Substitutions in a minibinder directed at a MaoC-like domain-containing protein

The target was a MaoC-like domain-containing protein from the unclassified Parcubacteria group.

Target sequence: MLRPGDGTSYTVRITKAIIDSFTLMVGDENPIHYDPNDAQTAHVRAKLGITDAGAPGTLVTAFISRPLQRFGGKNTIVLGELGVLRFVKSIQAGDELTIRCIVEESLSSWRYRVAVLFKNQKGEDVVQPTYAIIFVF

Starting 68-residue minibinder: MKKRYLRAVKELAEIEPEDDEEYRDIVAAAFVGYLIGSEGLSDEDKAEIAKELEKAAKKMRKKLKKKR

Here is the predicted structure of the unmutated complex.
């Protein structure tokens, strides 16, 4: 039984290999992800502070399930809803991304609202704090 | 469109993870990228690509075990 304040987390070191695996499968060919010398993206790199491989914002969605599943123990965790993802800072190779999940309230005996936070190695939000609704069976 | 994804899976299989944690994160990123990128493909094509992704993940895992 989950209680308000219960938390899990997962920290991933974002590498070029991780970014490449994602962009390869998405089919995202934007040079900001792989070519620091590309002239067409140089101004974006400067604005966002990207010196190596910049990650697409959506990459963060690959790492949500791990900390959510850690609430389950022997129970099955099903993600029922994920709140809006508003990307407020860029991520690049060399960054560490920490996903924190904190139970906010029990909605029923098997449904819970969970805060979901994405922070970089400086403690800054890279996604505006959001939520998930999880089912515990 | 399927040919592009099968080519991407071949490139994925050549990645050499440094350790178990990176391997898991690479595979997670690849599967989510596949889910996003494969929208519009038939269910049959999606299933075929997913099977090839699993094979690529196993190849990367075997490479990691041999390093150790």
């Amino acid at each position: 039984m989950l209680r308000p304040g219960d938390g899990t987390s997962y920290t991933v070191r974002i590498t070029k290999a991780i970014i490449d695996s994602f962009t390869l499968m998405v089919g995202d060919e934007n040079p900001i992800h792989y070519d620091p010398n590309d002239a067409q993206t140089a101004h974006v790199r400067a604005k966002l502070g990207i010196t190596d491989a910049g990650a697409p914002g959506t990459l963060v969605t690959a790492f949500i399930s791990r900390p959510l599943q850690r609430f389950g123990g022997k129970n099955t965790i099903v993600l029922g809803e994920l709140g809006v993802l508003r990307f407020v800072k860029s991520i690049q190779a060399g960054d560490e991304l920490t996903i924190r999940c904190i139970v906010e309230e029990s909605l029923s005996s098997w449904r819970y609202r969970v805060a979901v936070l994405f922070k970089n190695q400086k403690g800054e939000d890279v996604v505006q704090p959001t939520y998930a609704i999880i089912f515990v069976f | 469109m399927k040919k592009r994804y099968l080519r991407a899976v071949k490139e994925l299989a050549e990645i050499e993870p440094e350790d178990d944690e990176e391997y898991r994160d690479i595979v997670a990123a690849a599967f989510v990228g596949y889910l996003i990128g494969s929208e519009g493909l038939s269910d049959e094509d999606k299933a075929e690509i997913a099977k090839e992704l699993e094979k690529a993940a196993k190849k990367m895992r075997k490479k990691l075990k041999k390093k150790r």

All structures and binding effects described here were computed, and none was measured.

Judged against the starting sequence, V9R with I36L was predicted to confer greatly diminished binding. Binder V9, in helix 1, had rested on target M25, and I36, in helix 2, on target F22 and V26. The mutant could not be placed reliably, perhaps because charged arginine suited this nonpolar patch poorly.

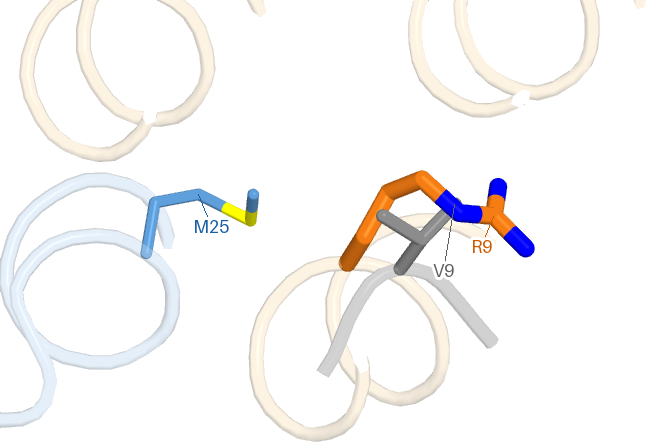
V9R overlaid on the parent pose, with the old side chain gray, the new one orange and target M25 blue. Only one of the repeated predictions is pictured each time, with dashes for its possible hydrogen bonds; the text counts only contacts that most of the models share.

When the binder acquired L12I and G37A, the modelled complex became more stable. In helix 1, L12 had contacted target S21, whereas isoleucine also reached L24 and M25. In helix 2, G37 had only grazed target M25 and V26, whereas alanine settled against V26. Binder A8 gained target M25, while binder I15 lost target S21 and binder V32 lost target F22. Either substitution may have helped by burying more nonpolar surface, and this mutant became the parent sequence.

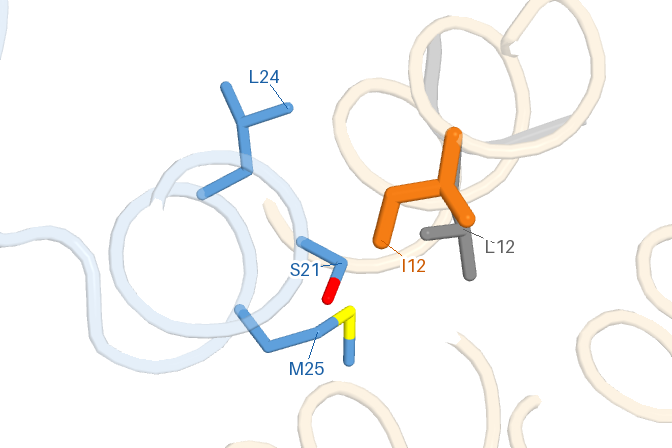
L12I beside target S21, L24 and M25.

For E11F, D25Y and A37I together, the prediction was far worse, with no dependable binding pose. Binder D25, in helix 2, had hydrogen-bonded to target Y10, formed a salt bridge with R66 and lain against V12, I18 and F63. Tyrosine may have been too large there, although the side chains facing target L24 (binder 11) and V26 (binder 37) also grew.

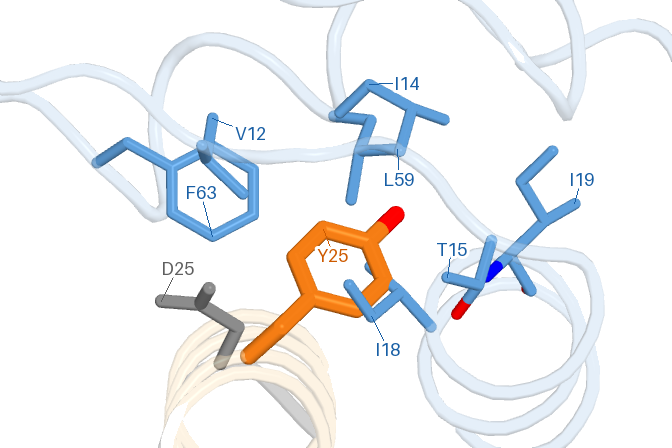
D25Y on the parent pose, near target V12, I18 and F63.

Relative to the parent sequence, I12M with D25W was predicted to weaken binding severely, and the binder's position became uncertain. Tryptophan removed the charge paired with target R66 and probably crowded the site, while flexible methionine may have fitted target S21, L24 and M25 less well than branched isoleucine.

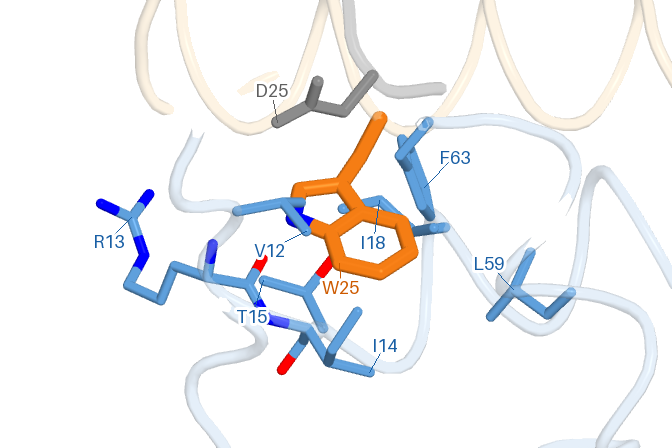
D25W on the parent pose, near target V12, I18 and F63.

With V9L, D25M and A29S, the complex was expected to be much less stable. No reliable arrangement emerged. Methionine could not reproduce the aspartate's polar bonds, serine put a hydroxyl where helix 2 had met target F22, and leucine added bulk beside target M25. Any of these could have contributed.

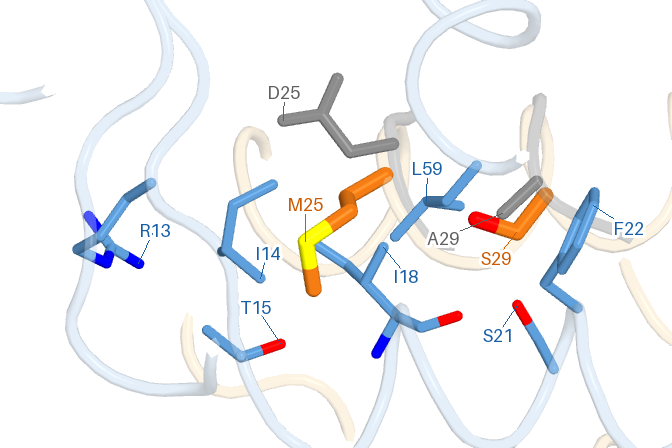
D25M and A29S on the parent pose, near target I18, S21 and F22.

R24Q with A37F drew a prediction of worse binding. In helix 2, glutamine preserved the backbone hydrogen bond to target R66, and phenylalanine contacted target V26 as alanine had. The contacts therefore did not explain the decline.

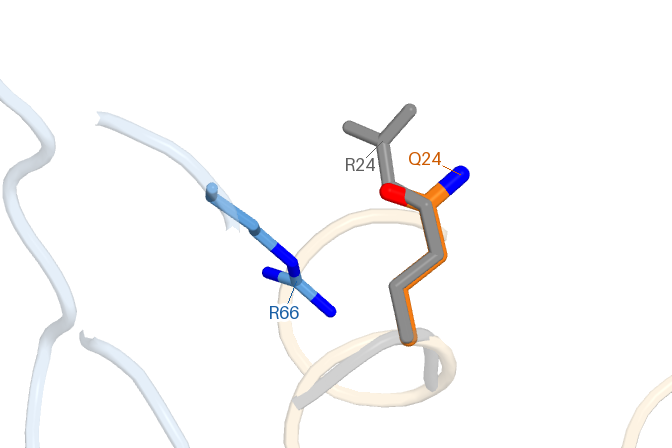
R24Q beside target R66.

Compared with the parent sequence, I12V with D25P conferred much poorer predicted binding and left the pose unresolved. Proline could not maintain the side-chain bonds to target Y10 and R66 and may have distorted helix 2, while valine offered less reach toward target S21, L24 and M25.

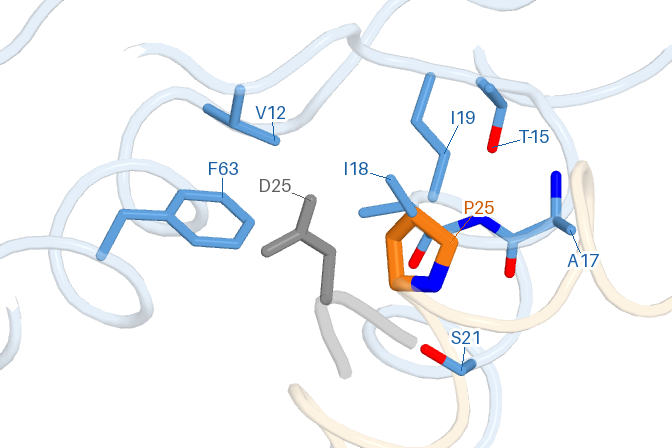
D25P on the parent pose, near target V12, I18 and F63.

Once the binder carried A30L and Y34L, the computed complex was far less stable and its geometry uncertain. In helix 2, A30 had lightly brushed target S21 and M25, and Y34 had leaned on M25. Leucine may have been too bulky at the former position or a poor replacement for the aromatic ring at the latter.

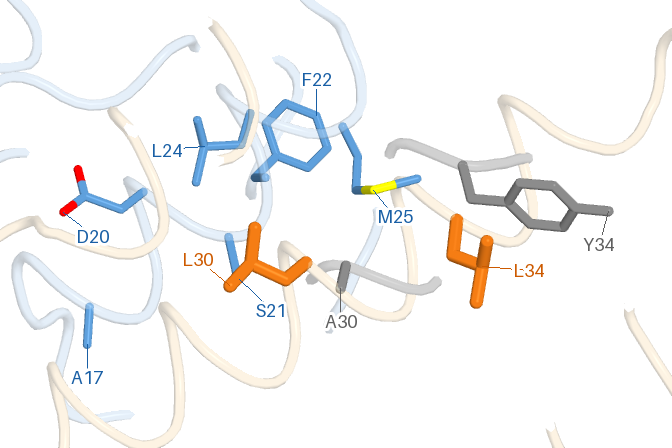
A30L and Y34L on the parent pose, near target S21 and M25.

For R4E with R24H, the computed verdict was far worse, without a trustworthy pose. Binder R4, in helix 1, had hydrogen-bonded to the backbone of target L24 and M25, a donor role that glutamate cannot fill. That loss was a plausible cause but was not separated from the histidine introduced near target R66.

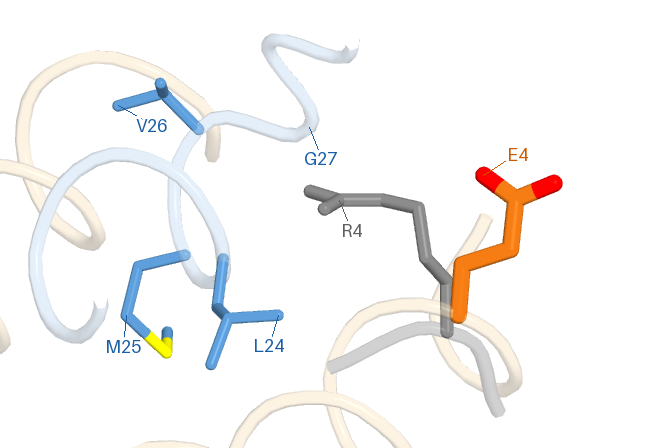
R4E beside target L24, M25, V26 and G27.

Judged against the parent sequence, I12L with D25N was predicted to diminish binding sharply. Leucine restored the starting residue, which had covered less of the target helix, and asparagine removed the charge paired with target R66. The mutant could not be positioned with confidence, so the share of each conservative substitution remained unclear.

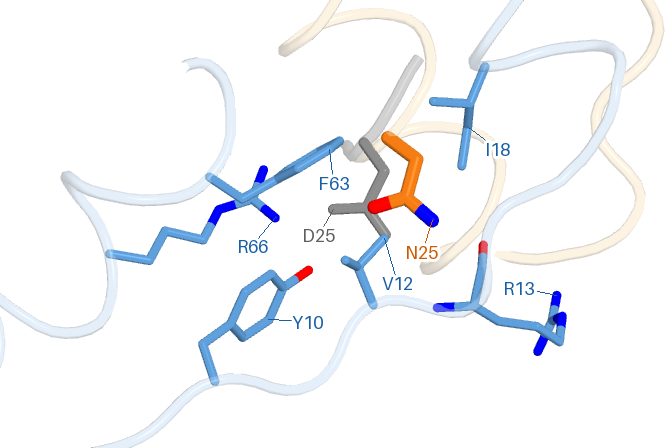
D25N on the parent pose, near target Y10, I18, F63 and R66.

On acquiring A8V, R24E and A29M, the binder was expected to form a much less stable complex, and no well-defined pose was found. Binder A8, in helix 1, had sat against target L24 and M25, and A29 against target F22. Larger side chains may have held the helices apart, obscuring any effect of the charge reversal near target R66.

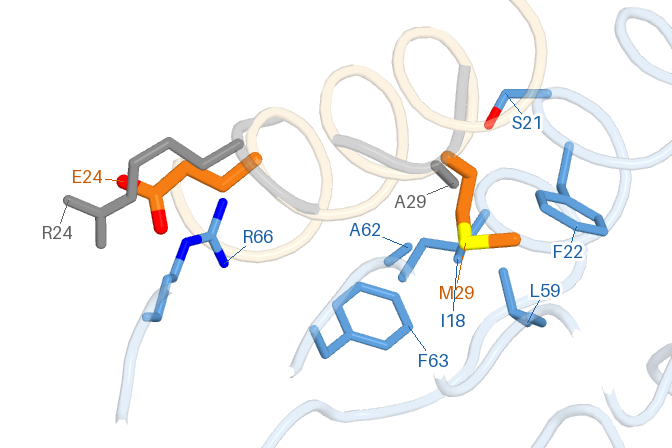
A29M and R24E on the parent pose, near target F22, A62 and R66.

The prediction for E18Q with E22N was far worse. Binder E22, in helix 2, had hydrogen-bonded to target T15 and contacted T15 and I18, whereas loop residue E18 had no steady partner. The mutant lacked a reliable pose, possibly because asparagine was too short or because negative charge was lost near target R13.

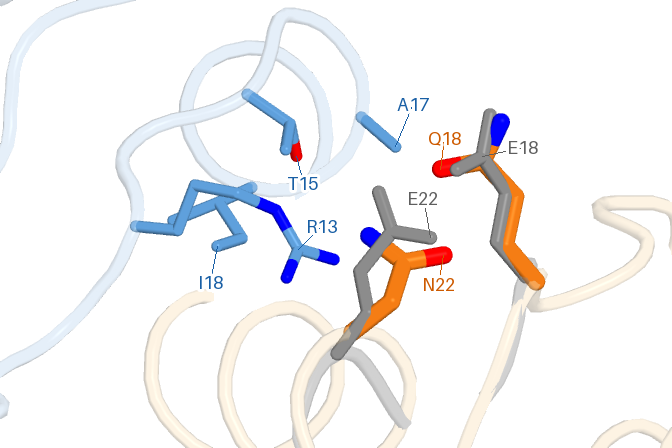
E22N and E18Q on the parent pose, near target R13, T15 and I18.

Against the parent sequence, A8V with A37D conferred a large loss of predicted binding, leaving the binder's placement doubtful. Aspartate brought a charge to the nonpolar contact with target V26, and valine may have crowded target L24 and M25. Both mutants containing A8V fared badly, but neither isolated it.

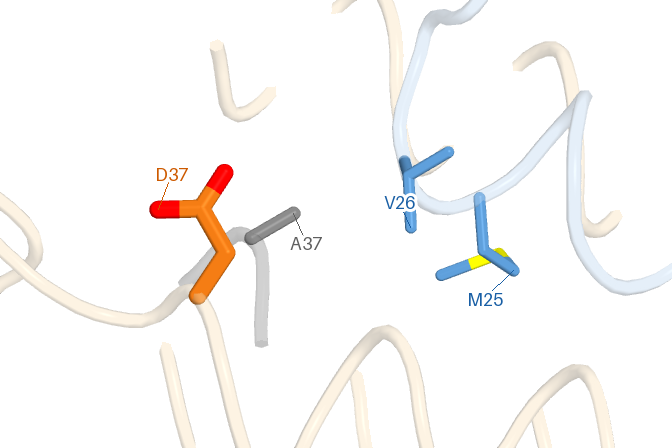
A37D on the parent pose, near target M25 and V26.

With I12M and R24K in place, the modelled complex was far less stable and had no settled geometry. Lysine retained the positive charge near target R66, so the loss of isoleucine's shape against target S21, L24 and M25 was a plausible, though unproven, explanation.

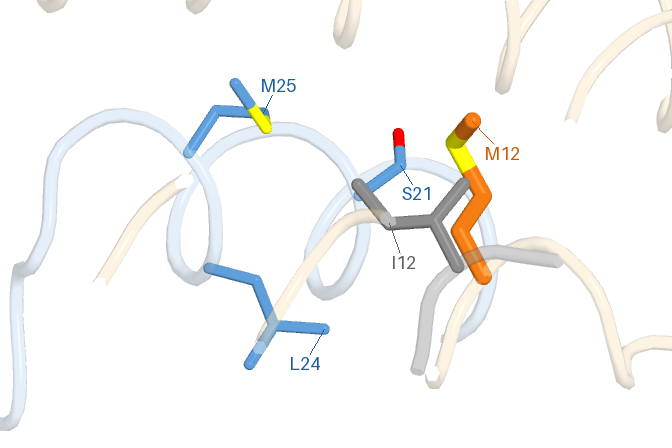
I12M on the parent pose, near target S21, L24 and M25.

For R24D, D25N and V32A, all in helix 2, the computed verdict was better. Binder D24 kept the backbone hydrogen bond to target R66 and probably relieved repulsion between the arginines. N25 exchanged the salt bridge to target R66 for a hydrogen bond, while still bonding to Y10 and contacting V12, I18 and F63. A32 touched target F22 as well as A62, where valine had met only A62, suggesting a closer approach. Because D25N had fared badly alongside I12L, its merit could not be judged apart from its companions. All three substitutions entered the parent sequence.

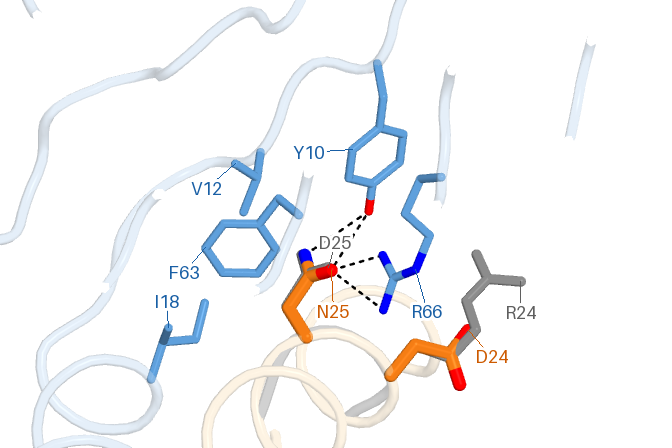
D25N and R24D beside target Y10, V12, I18, F63 and R66.

Judged against this new parent sequence, E11K with R68Q was predicted to confer improved binding. Lysine in helix 1 lay against target L24 as glutamate had, and the binder's last residue made no persistent target contact before or after. The contacts did not account for the gain. Both substitutions were carried forward.

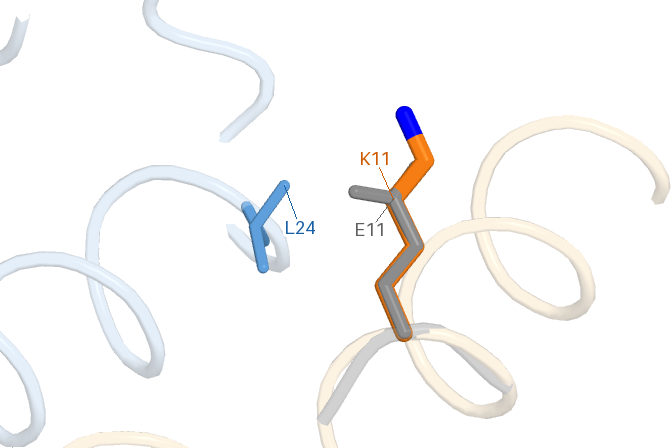
E11K beside target L24.

When I12Q and A29F were introduced, the complex was predicted to be much less stable, with no credible pose. Glutamine placed a polar amide where isoleucine had covered target S21, L24 and M25. Phenylalanine probably overfilled the space that alanine had occupied against target I18 and F22.

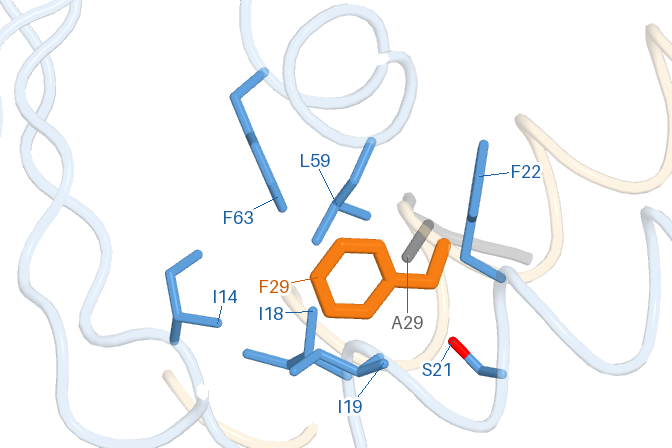
A29F on the parent pose, near target I18, F22, L59 and F63.

For K3E with K67R, the prediction was essentially no difference. These binder positions, in helices 1 and 3, had no lasting target contact in either form, which probably explained their tolerance. Neither substitution was retained.

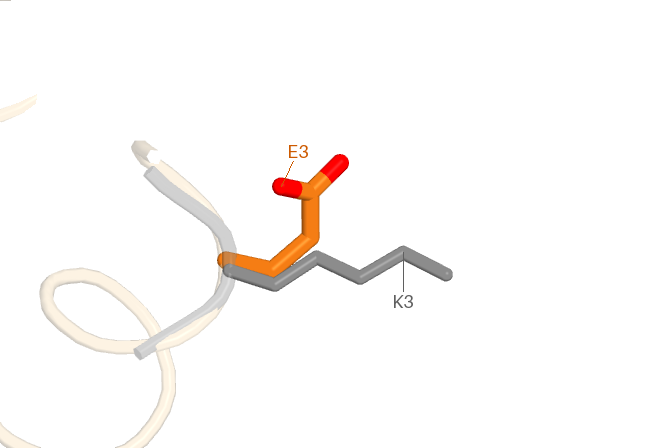
K3E, with no target residue close enough to be drawn.

Relative to the parent sequence, Y5L with E39P conferred little or no change in predicted binding. In helix 1, leucine rested on target M25, which tyrosine had only skimmed in the parent, but binder A37 lost its contact with target V26. These effects may have offset each other. Binder loop position 39 had no steady target partner either way, and the parent sequence was kept.

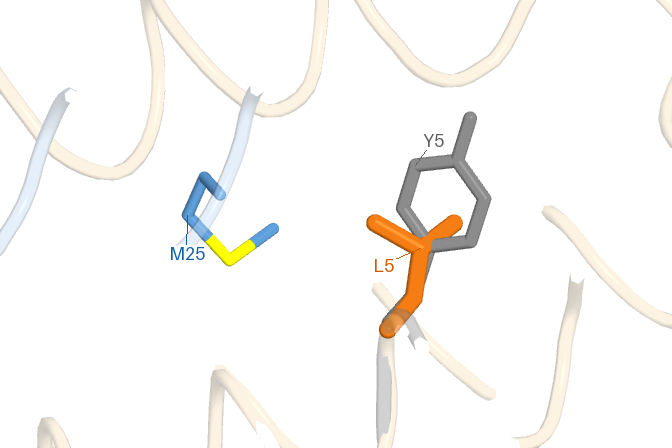
Y5L beside target M25.

The best design overall carried E11K, L12I, R24D, D25N, V32A, G37A and R68Q. It had a confidently modelled interface and was predicted to bind far better than the starting minibinder.

Final sequence: MKKRYLRAVKKIAEIEPEDDEEYDNIVAAAFAGYLIASEGLSDEDKAEIAKELEKAAKKMRKKLKKKQ

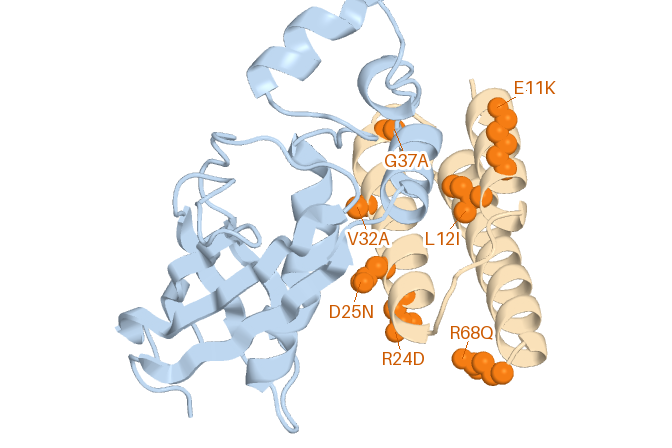
The final complex, with the target pale blue, the binder pale orange and side chains that differ from the start as orange spheres.

The predictions favored a binder that covered the target stretch from A17 to V26 with closely fitting nonpolar side chains. In the best design, binder A8, V9, I12 and Y34 surrounded target M25, binder I26 met target A17 and I18, binder A29, A32 and I36 enclosed target F22, and binder A37 touched target V26. Isoleucine at binder position 12 and alanine at 8, 29, 30, 32 and 37 were the favored combination, although no substitution was tested alone.

Around this core, the predictions favored a compact polar residue at binder position 25, able to bond with target Y10 and R66, with asparagine doing best alongside D24 and A32. The best model also linked binder R4 to the backbone of target M25, E22 to target T15, and E18, through a salt bridge, to target R13, while K11 lay on target L24. The predictions disfavored mutants that enlarged the interface alanines, put bulky residues or proline at position 25, placed charge at 9 or 37, or replaced R4 or the E18 and E22 pair.